Interviewer: The target is glycine cleavage system H protein from Actinomycetota: MIPQDLHYSSDHEWIRPAGPDAAGNGDSDTDTVRIGITDYAQNSLGDIVFVQLPELGTTVATGDALGEVESTKSVSDVFAPVSGTVVARNDALDSTPELVNSDPYGDGWMIEVQLSDPGELSGLLDAAGYAEIVGKG

The starting binder is a nanobody: EVQLQASGGGLVQAGGSLRLSCAASRSLSDFLVTGWYRQAPGKQRELVASISRRGKINYPDSVKGRFAISRDNAENTVYLQMNSLKPEDTAVYYCNTFDRLLRQFWGQGTQVTVSS

Structure prediction before any mutation:
Amino acid sequence: MIPQDLHYSSDHEWIRPAGPDAAGNGDSDTDTVRIGITDYAQNSLGDIVFVQLPELGTTVATGDALGEVESTKSVSDVFAPVSGTVVARNDALDSTPELVNSDPYGDGWMIEVQLSDPGELSGLLDAAGYAEIVGKG
Amino acid sequence: EVQLQASGGGLVQAGGSLRLSCAASRSLSDFLVTGWYRQAPGKQRELVASISRRGKINYPDSVKGRFAISRDNAENTVYLQMNSLKPEDTAVYYCNTFDRLLRQFWGQGTQVTVSS
Repeated sequence: MIPQDLHYSSDHEWIRPAGPDAAGNGDSDTDTVRIGITDYAQNSLGDIVFVQLPELGTTVATGDALGEVESTKSVSDVFAPVSGTVVARNDALDSTPELVNSDPYGDGWMIEVQLSDPGELSGLLDAAGYAEIVGKG
Repeated sequence: EVQLQASGGGLVQAGGSLRLSCAASRSLSDFLVTGWYRQAPGKQRELVASISRRGKINYPDSVKGRFAISRDNAENTVYLQMNSLKPEDTAVYYCNTFDRLLRQFWGQGTQVTVSS
């Protein structure tokens, strides 16, 4: 499943506008996005048992390993699709990492990042471009 | 929903200058970033300049020092000043924006031709 209104990296991360308070506010120049891994990525990994996420205030740059996902089959890095500062993390994944499997685009979200370089958005894939990478589903 | 109108292209001799304009149908404060891209025949579209809502500017090395992006928020317009033009700058130039919902909008292209 590839939602049509998201943006994607070639490393199987998705990006959407941040949750209602940050995005809906528009105040204080909070250009914030929410990040997670795609349905393709979670399916390839198998059952997720642990998610390591960065601390609030961490600065990430595009391509940095921002965290790890451990499944019953493997451990994989999650890479930053954009540069910025971590301003939220999904603490539900500490107790319920399987949300990444069951709801990768919703409750399985991982972090929110305040963009330091919105120009990097042009390097992301739309849903059609991402579908070409993973094959048509 | 968003219209971007690019203008200012034309024919110019090498070493000359052109100024491109991208007029938006909405306030520039509605956008995270606005930028200029170009595509020469047989080449991939490439970023030429971008300016974020907060004023962060990016240029690739190929144009750095020769091109300058700026904006006029009162006129909802983003400009690309192109100096020291080279034949290699010949391309169709497009403006592009991302809004706060990460929706992408493209303007129509404007041709820039630099003769030797």

Where do they meet?

Designer: The structures and outcomes here are all computed predictions, with no experimental measurements behind them. Numbering runs sequentially along each chain and follows no antibody scheme.

The target offers a largely nonpolar surface around P17, V33, P118 and L121, along with H7, S122 and the acidic D29, D31 and D117. The binder's CDR3 reaches the nonpolar surface through F98 and L102, while its V33 in CDR1 and S52 in CDR2 rest against target P118. Also in CDR2, R53 and R54 engage target D29 and D31, and K56 and N58 meet target D117. Framework Y37 hydrogen-bonds to target S122.

Interviewer: What does L101M do in CDR3?

Designer: It ranks about the same, so the starting design remains the running best. Leucine only grazes target P17, and the flexible methionine settles against it more fully, with no apparent benefit.

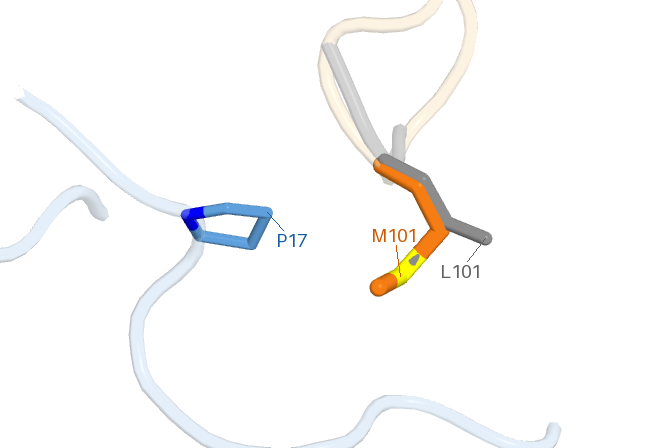
L101M is shown near target P17, with the old side chain gray, the new one orange and target residues blue. Dashes in these pictures mark polar contacts in a single prediction; the discussion ignores those that don't recur across predictions.

Interviewer: And F98W, in the same loop?

Designer: That is a predicted gain, and it becomes the running best. Phenylalanine lies against target H7, L121 and S122, whereas tryptophan keeps only H7 and L121. Its broader ring may cover those residues better, though the contacts alone don't explain the gain.

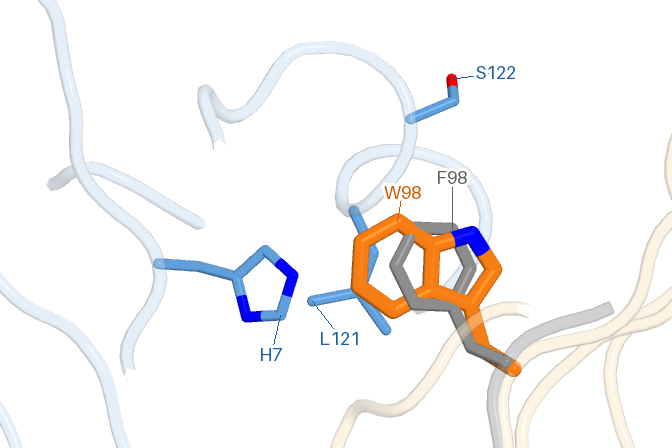
F98W is shown with target H7, L121 and S122.

Interviewer: How does L101M fare with W98 in place?

Designer: It is predicted to be tolerated, without displacing the running best. Here both leucine and methionine rest against target P17, so one nonpolar side chain seems to stand in for the other.

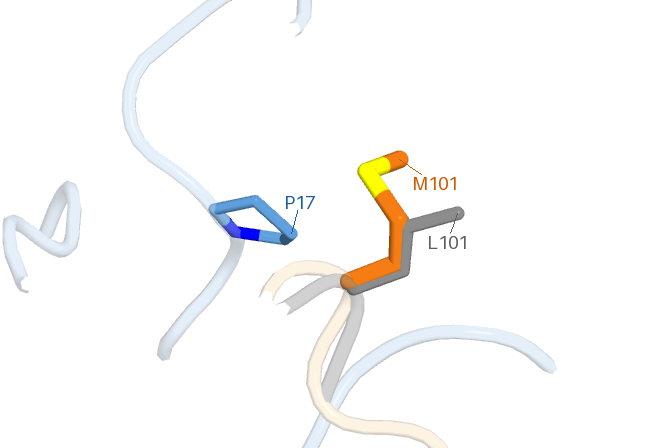
L101M is shown beside target P17.

Interviewer: What about S52T in CDR2?

Designer: The variant ranks far worse. Threonine touches target P118 as serine does, but binder K56 and N58 lose their contacts with target D117, while binder Y37 and W98 gain contacts with target S122. The added methyl group may crowd a tight spot and nudge CDR2 out of position.

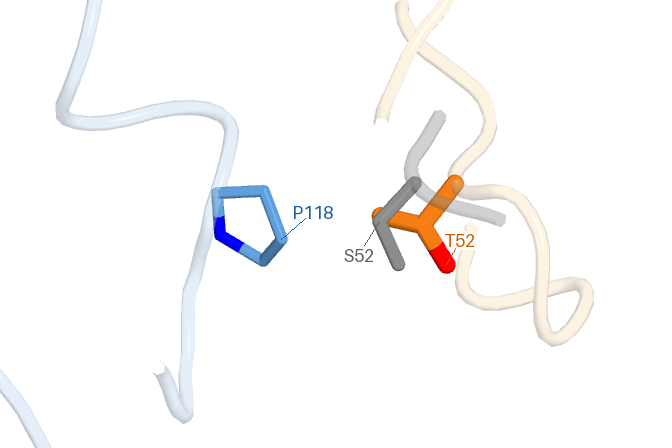
S52T is shown beside target P118.

Interviewer: What happens with R100K in CDR3?

Designer: The ranking hardly moves, and arginine stays. It lies against target T30, while lysine only brushes target P17, S28 and D31. Both bring a positive charge to an acidic neighbourhood, which may be why the exchange matters little.

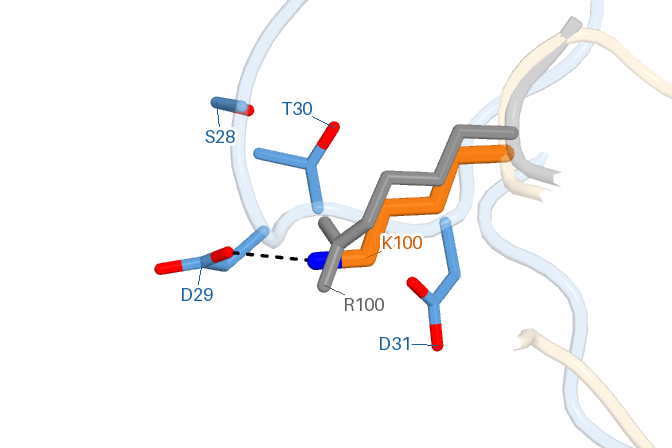
R100K is shown with target S28, D29, T30 and D31.

Interviewer: And N58P in CDR2?

Designer: It brings a large predicted loss. Asparagine hydrogen-bonds to target D117, and the proline variant cannot be placed reliably. Proline cannot donate that bond and also restricts the backbone, so either effect could be responsible.

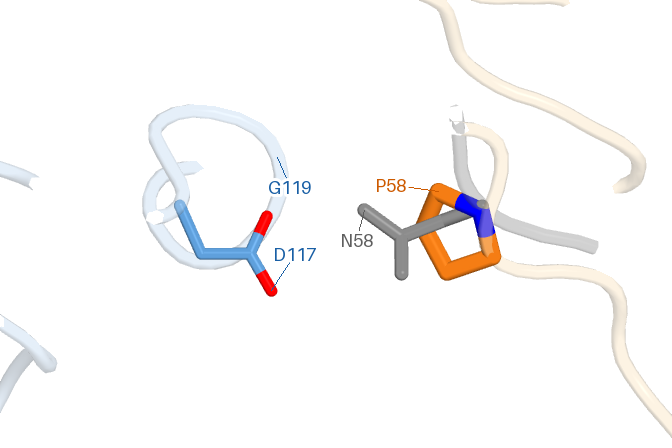
N58P is shown with target D117 and G119.

Interviewer: How does L101S compare?

Designer: It comes out level with the running best and is not kept. The small, polar serine makes only glancing contact with target P17, where leucine sits against it. This suggests that the contact contributes little.

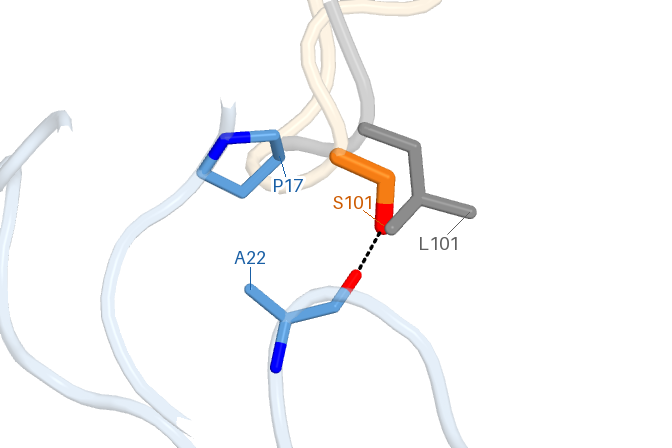
L101S is shown with target P17 and A22.

Interviewer: What does L32I do in CDR1?

Designer: The substitution is predicted to be tolerated, though leucine stays. Isoleucine preserves the contact with target D31 and also reaches target P118. A nonpolar side chain of the same size apparently serves equally well despite its different branching.

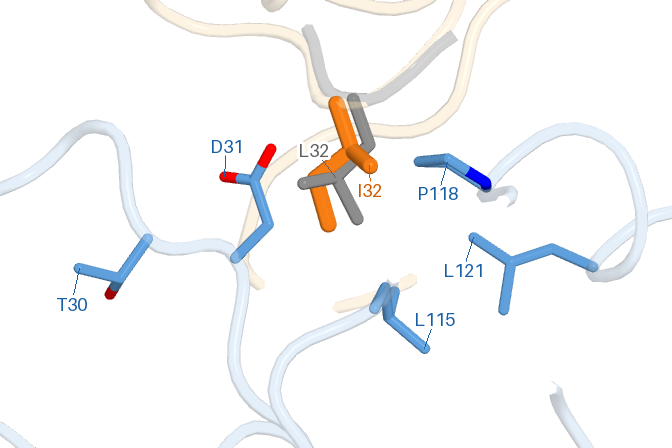
L32I is shown with target T30, D31, L115, P118 and L121.

Interviewer: And its neighbour, F31L?

Designer: This variant ranks better, so F31L joins F98W in the running best. Neither side chain makes a lasting contact with the target. Elsewhere, binder Y37 regains its hydrogen bond to target S122, and binder L101 loses its contact with target P17. The effect may come indirectly through the shape of CDR1, but the contacts leave that unresolved.

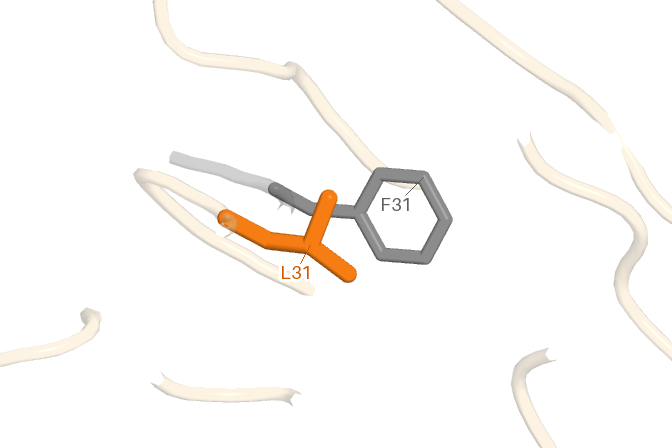
F31L is shown with no target residue close enough to draw.

Interviewer: What about L102Y in CDR3?

Designer: It is predicted to be severely damaging. Leucine nestles among target I15, R16, P17, V33 and L121, while the tyrosine variant has no dependable modelled arrangement. That mostly nonpolar pocket probably has too little room for an aromatic ring.

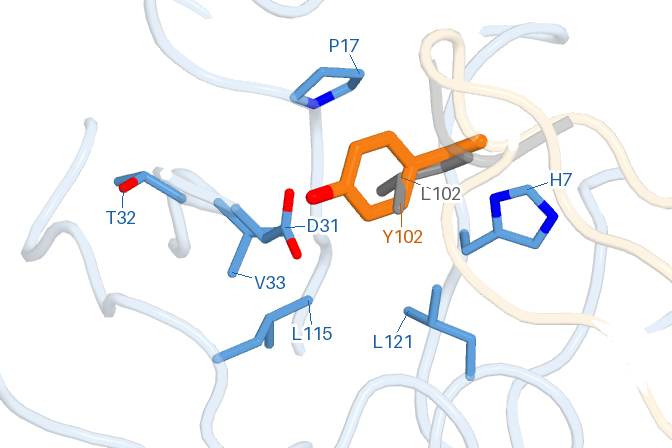
L102Y is shown with target residues including H7, P17, V33 and L121.

Interviewer: Back in CDR2, how does S52A fare?

Designer: There is essentially no predicted change, and serine stays. Alanine keeps the contact with target P118, although binder R53 loses its salt bridge to target D29. Small size seems more important here than the hydroxyl group.

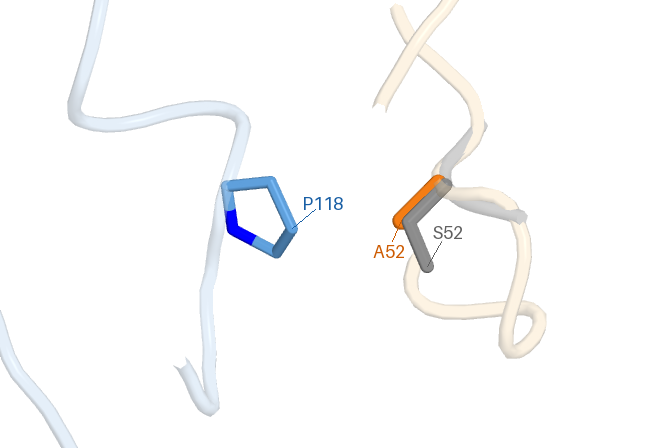
S52A is shown beside target P118.

Interviewer: And K56N, further along that loop?

Designer: It ranks worse. Lysine lies along target D117, but the shorter asparagine only skims target S116 and D117. Losing both reach and positive charge beside an aspartate is a plausible cause.

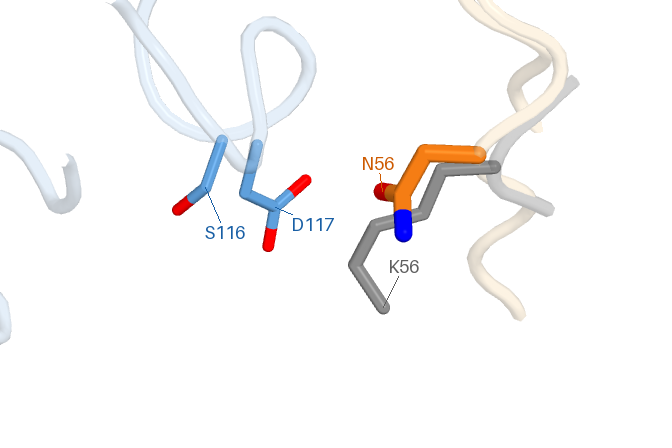
K56N is shown with target S116 and D117.

Interviewer: What does K56D do?

Designer: The predicted loss is large, so lysine stays. Aspartate gives up the contact with target D117 and scarcely reaches target S116, and a new hydrogen bond from binder W98 to target S122 does not compensate. The decline from positive to neutral to negative suggests that charge matters, with aspartate probably repelled by D117.

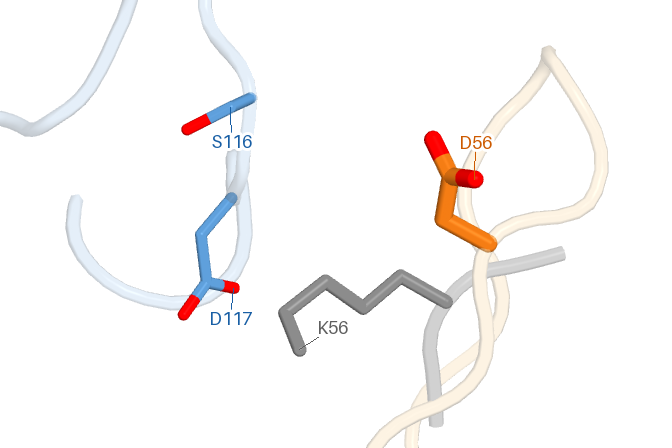
K56D is shown with target S116 and D117.

Interviewer: How about L102F?

Designer: That variant ranks far worse than the running best. Phenylalanine retains target I15, P17, V33 and L121 but loses R16, while binder L32 gains contacts with target P118 and L121. Since phenylalanine has no hydroxyl, the problem it shares with tyrosine is probably the bulk or flat shape of the ring.

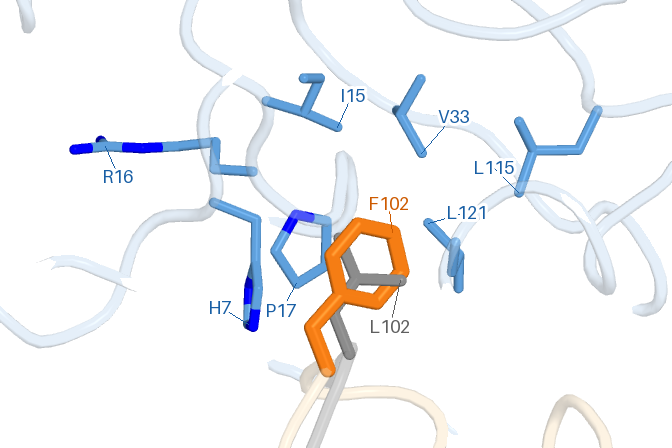
L102F is shown with target residues including I15, R16, P17, V33 and L121.

Interviewer: And S52L?

Designer: It is predicted to be highly damaging. Serine fits against target P118, but with leucine the binder's placement becomes uncertain. Taken with threonine and alanine, this points to room for only a very small side chain.

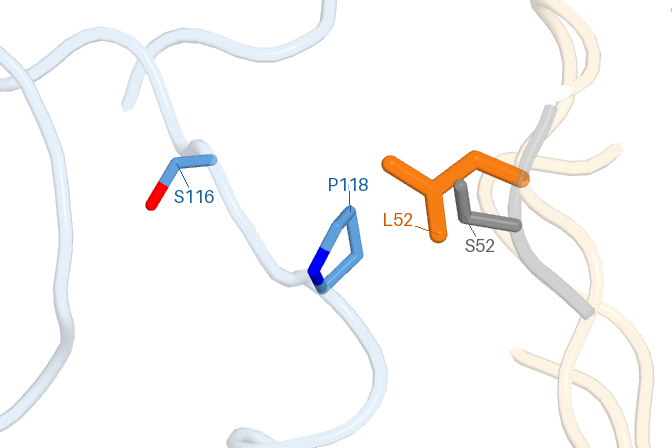
S52L is shown with target S116 and P118.

Interviewer: What happens with R54Y in CDR2?

Designer: It is predicted to be advantageous and enters the running best. Arginine hydrogen-bonds to the backbone of target D29 and forms a salt bridge with target D31. Tyrosine instead hydrogen-bonds to both the backbone and side chain of D31 and leans on target P118. A ring tipped with a hydroxyl may suit this boundary between polar and nonpolar surface.

Shifts elsewhere may contribute too. Binder L32 gains contacts with target P118 and L121, and binder K56 forms a salt bridge with target D117. Meanwhile, binder Y37 loses its hydrogen bond to target S122, and binder R53 its salt bridge to target D29.

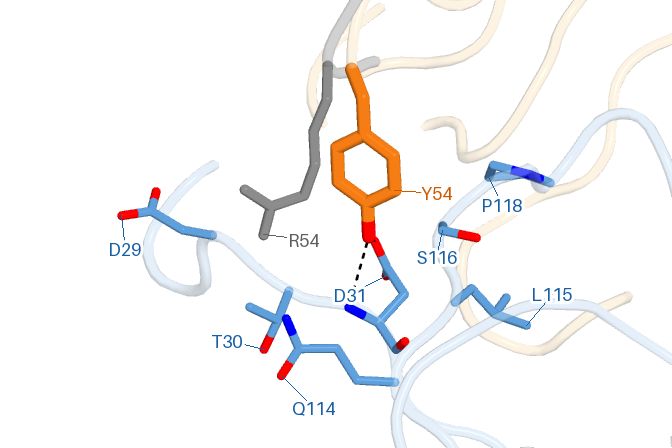
R54Y is shown with target residues including D29, D31 and P118.

Interviewer: What does L32D do in CDR1?

Designer: A large predicted loss follows. Leucine now touches target D31, P118 and L121, and the aspartate variant finds no trustworthy placement. It would probably sacrifice nonpolar contact while putting a negative charge beside target D31.

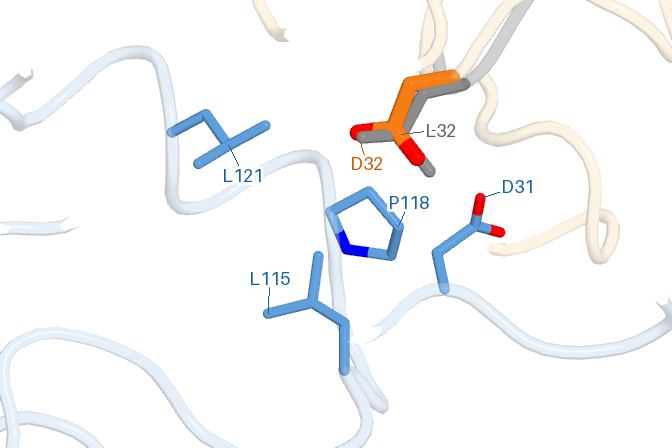
L32D is laid onto the earlier design's pose, with target D31, L115, P118 and L121.

Interviewer: Which design is best overall?

Designer: The one carrying F31L, R54Y and F98W ranks far better than the start, and its interface is predicted with moderate confidence. Its sequence is: EVQLQASGGGLVQAGGSLRLSCAASRSLSDLLVTGWYRQAPGKQRELVASISRYGKINYPDSVKGRFAISRDNAENTVYLQMNSLKPEDTAVYYCNTWDRLLRQFWGQGTQVTVSS

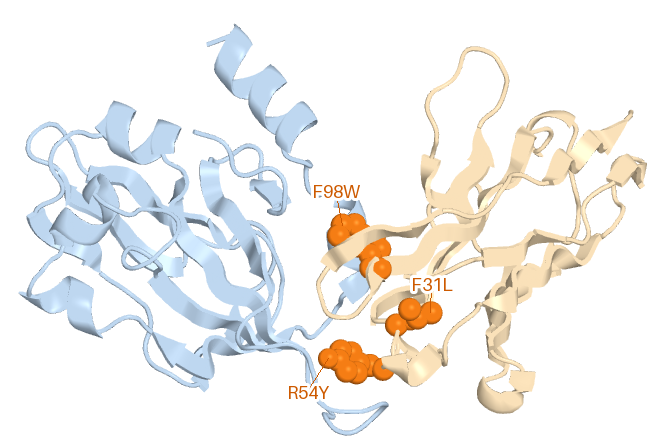
The whole final complex is shown with the target pale blue, the binder pale orange and the side chains that differ from the start as orange spheres.

Interviewer: So what does this target want from a binder?

Designer: The predictions favor a close nonpolar fit with polar partners around it. In CDR3, that means tryptophan at 98 against target H7 and L121, and leucine at 102 among target R16, P17 and L121. Near target P118, they favor leucine or isoleucine at binder position 32, serine or alanine at 52, and tyrosine at 54, which also hydrogen-bonds to target D31. Target D117 is best served by the binder's positive K56 and hydrogen-bonding N58.

Binder R53 and R100 form salt bridges with target D31 in the final model, although R53 is never varied and lysine is tolerated at 100 in an earlier design. Binder position 101 is permissive, and at 31 leucine is preferred to phenylalanine without steady target contact. The predictions argue against aromatic rings at 102, anything larger than serine at 52, proline at 58, removing the positive charge at 56, and aspartate at 32 or 56, where it would face the target's own acidic residues.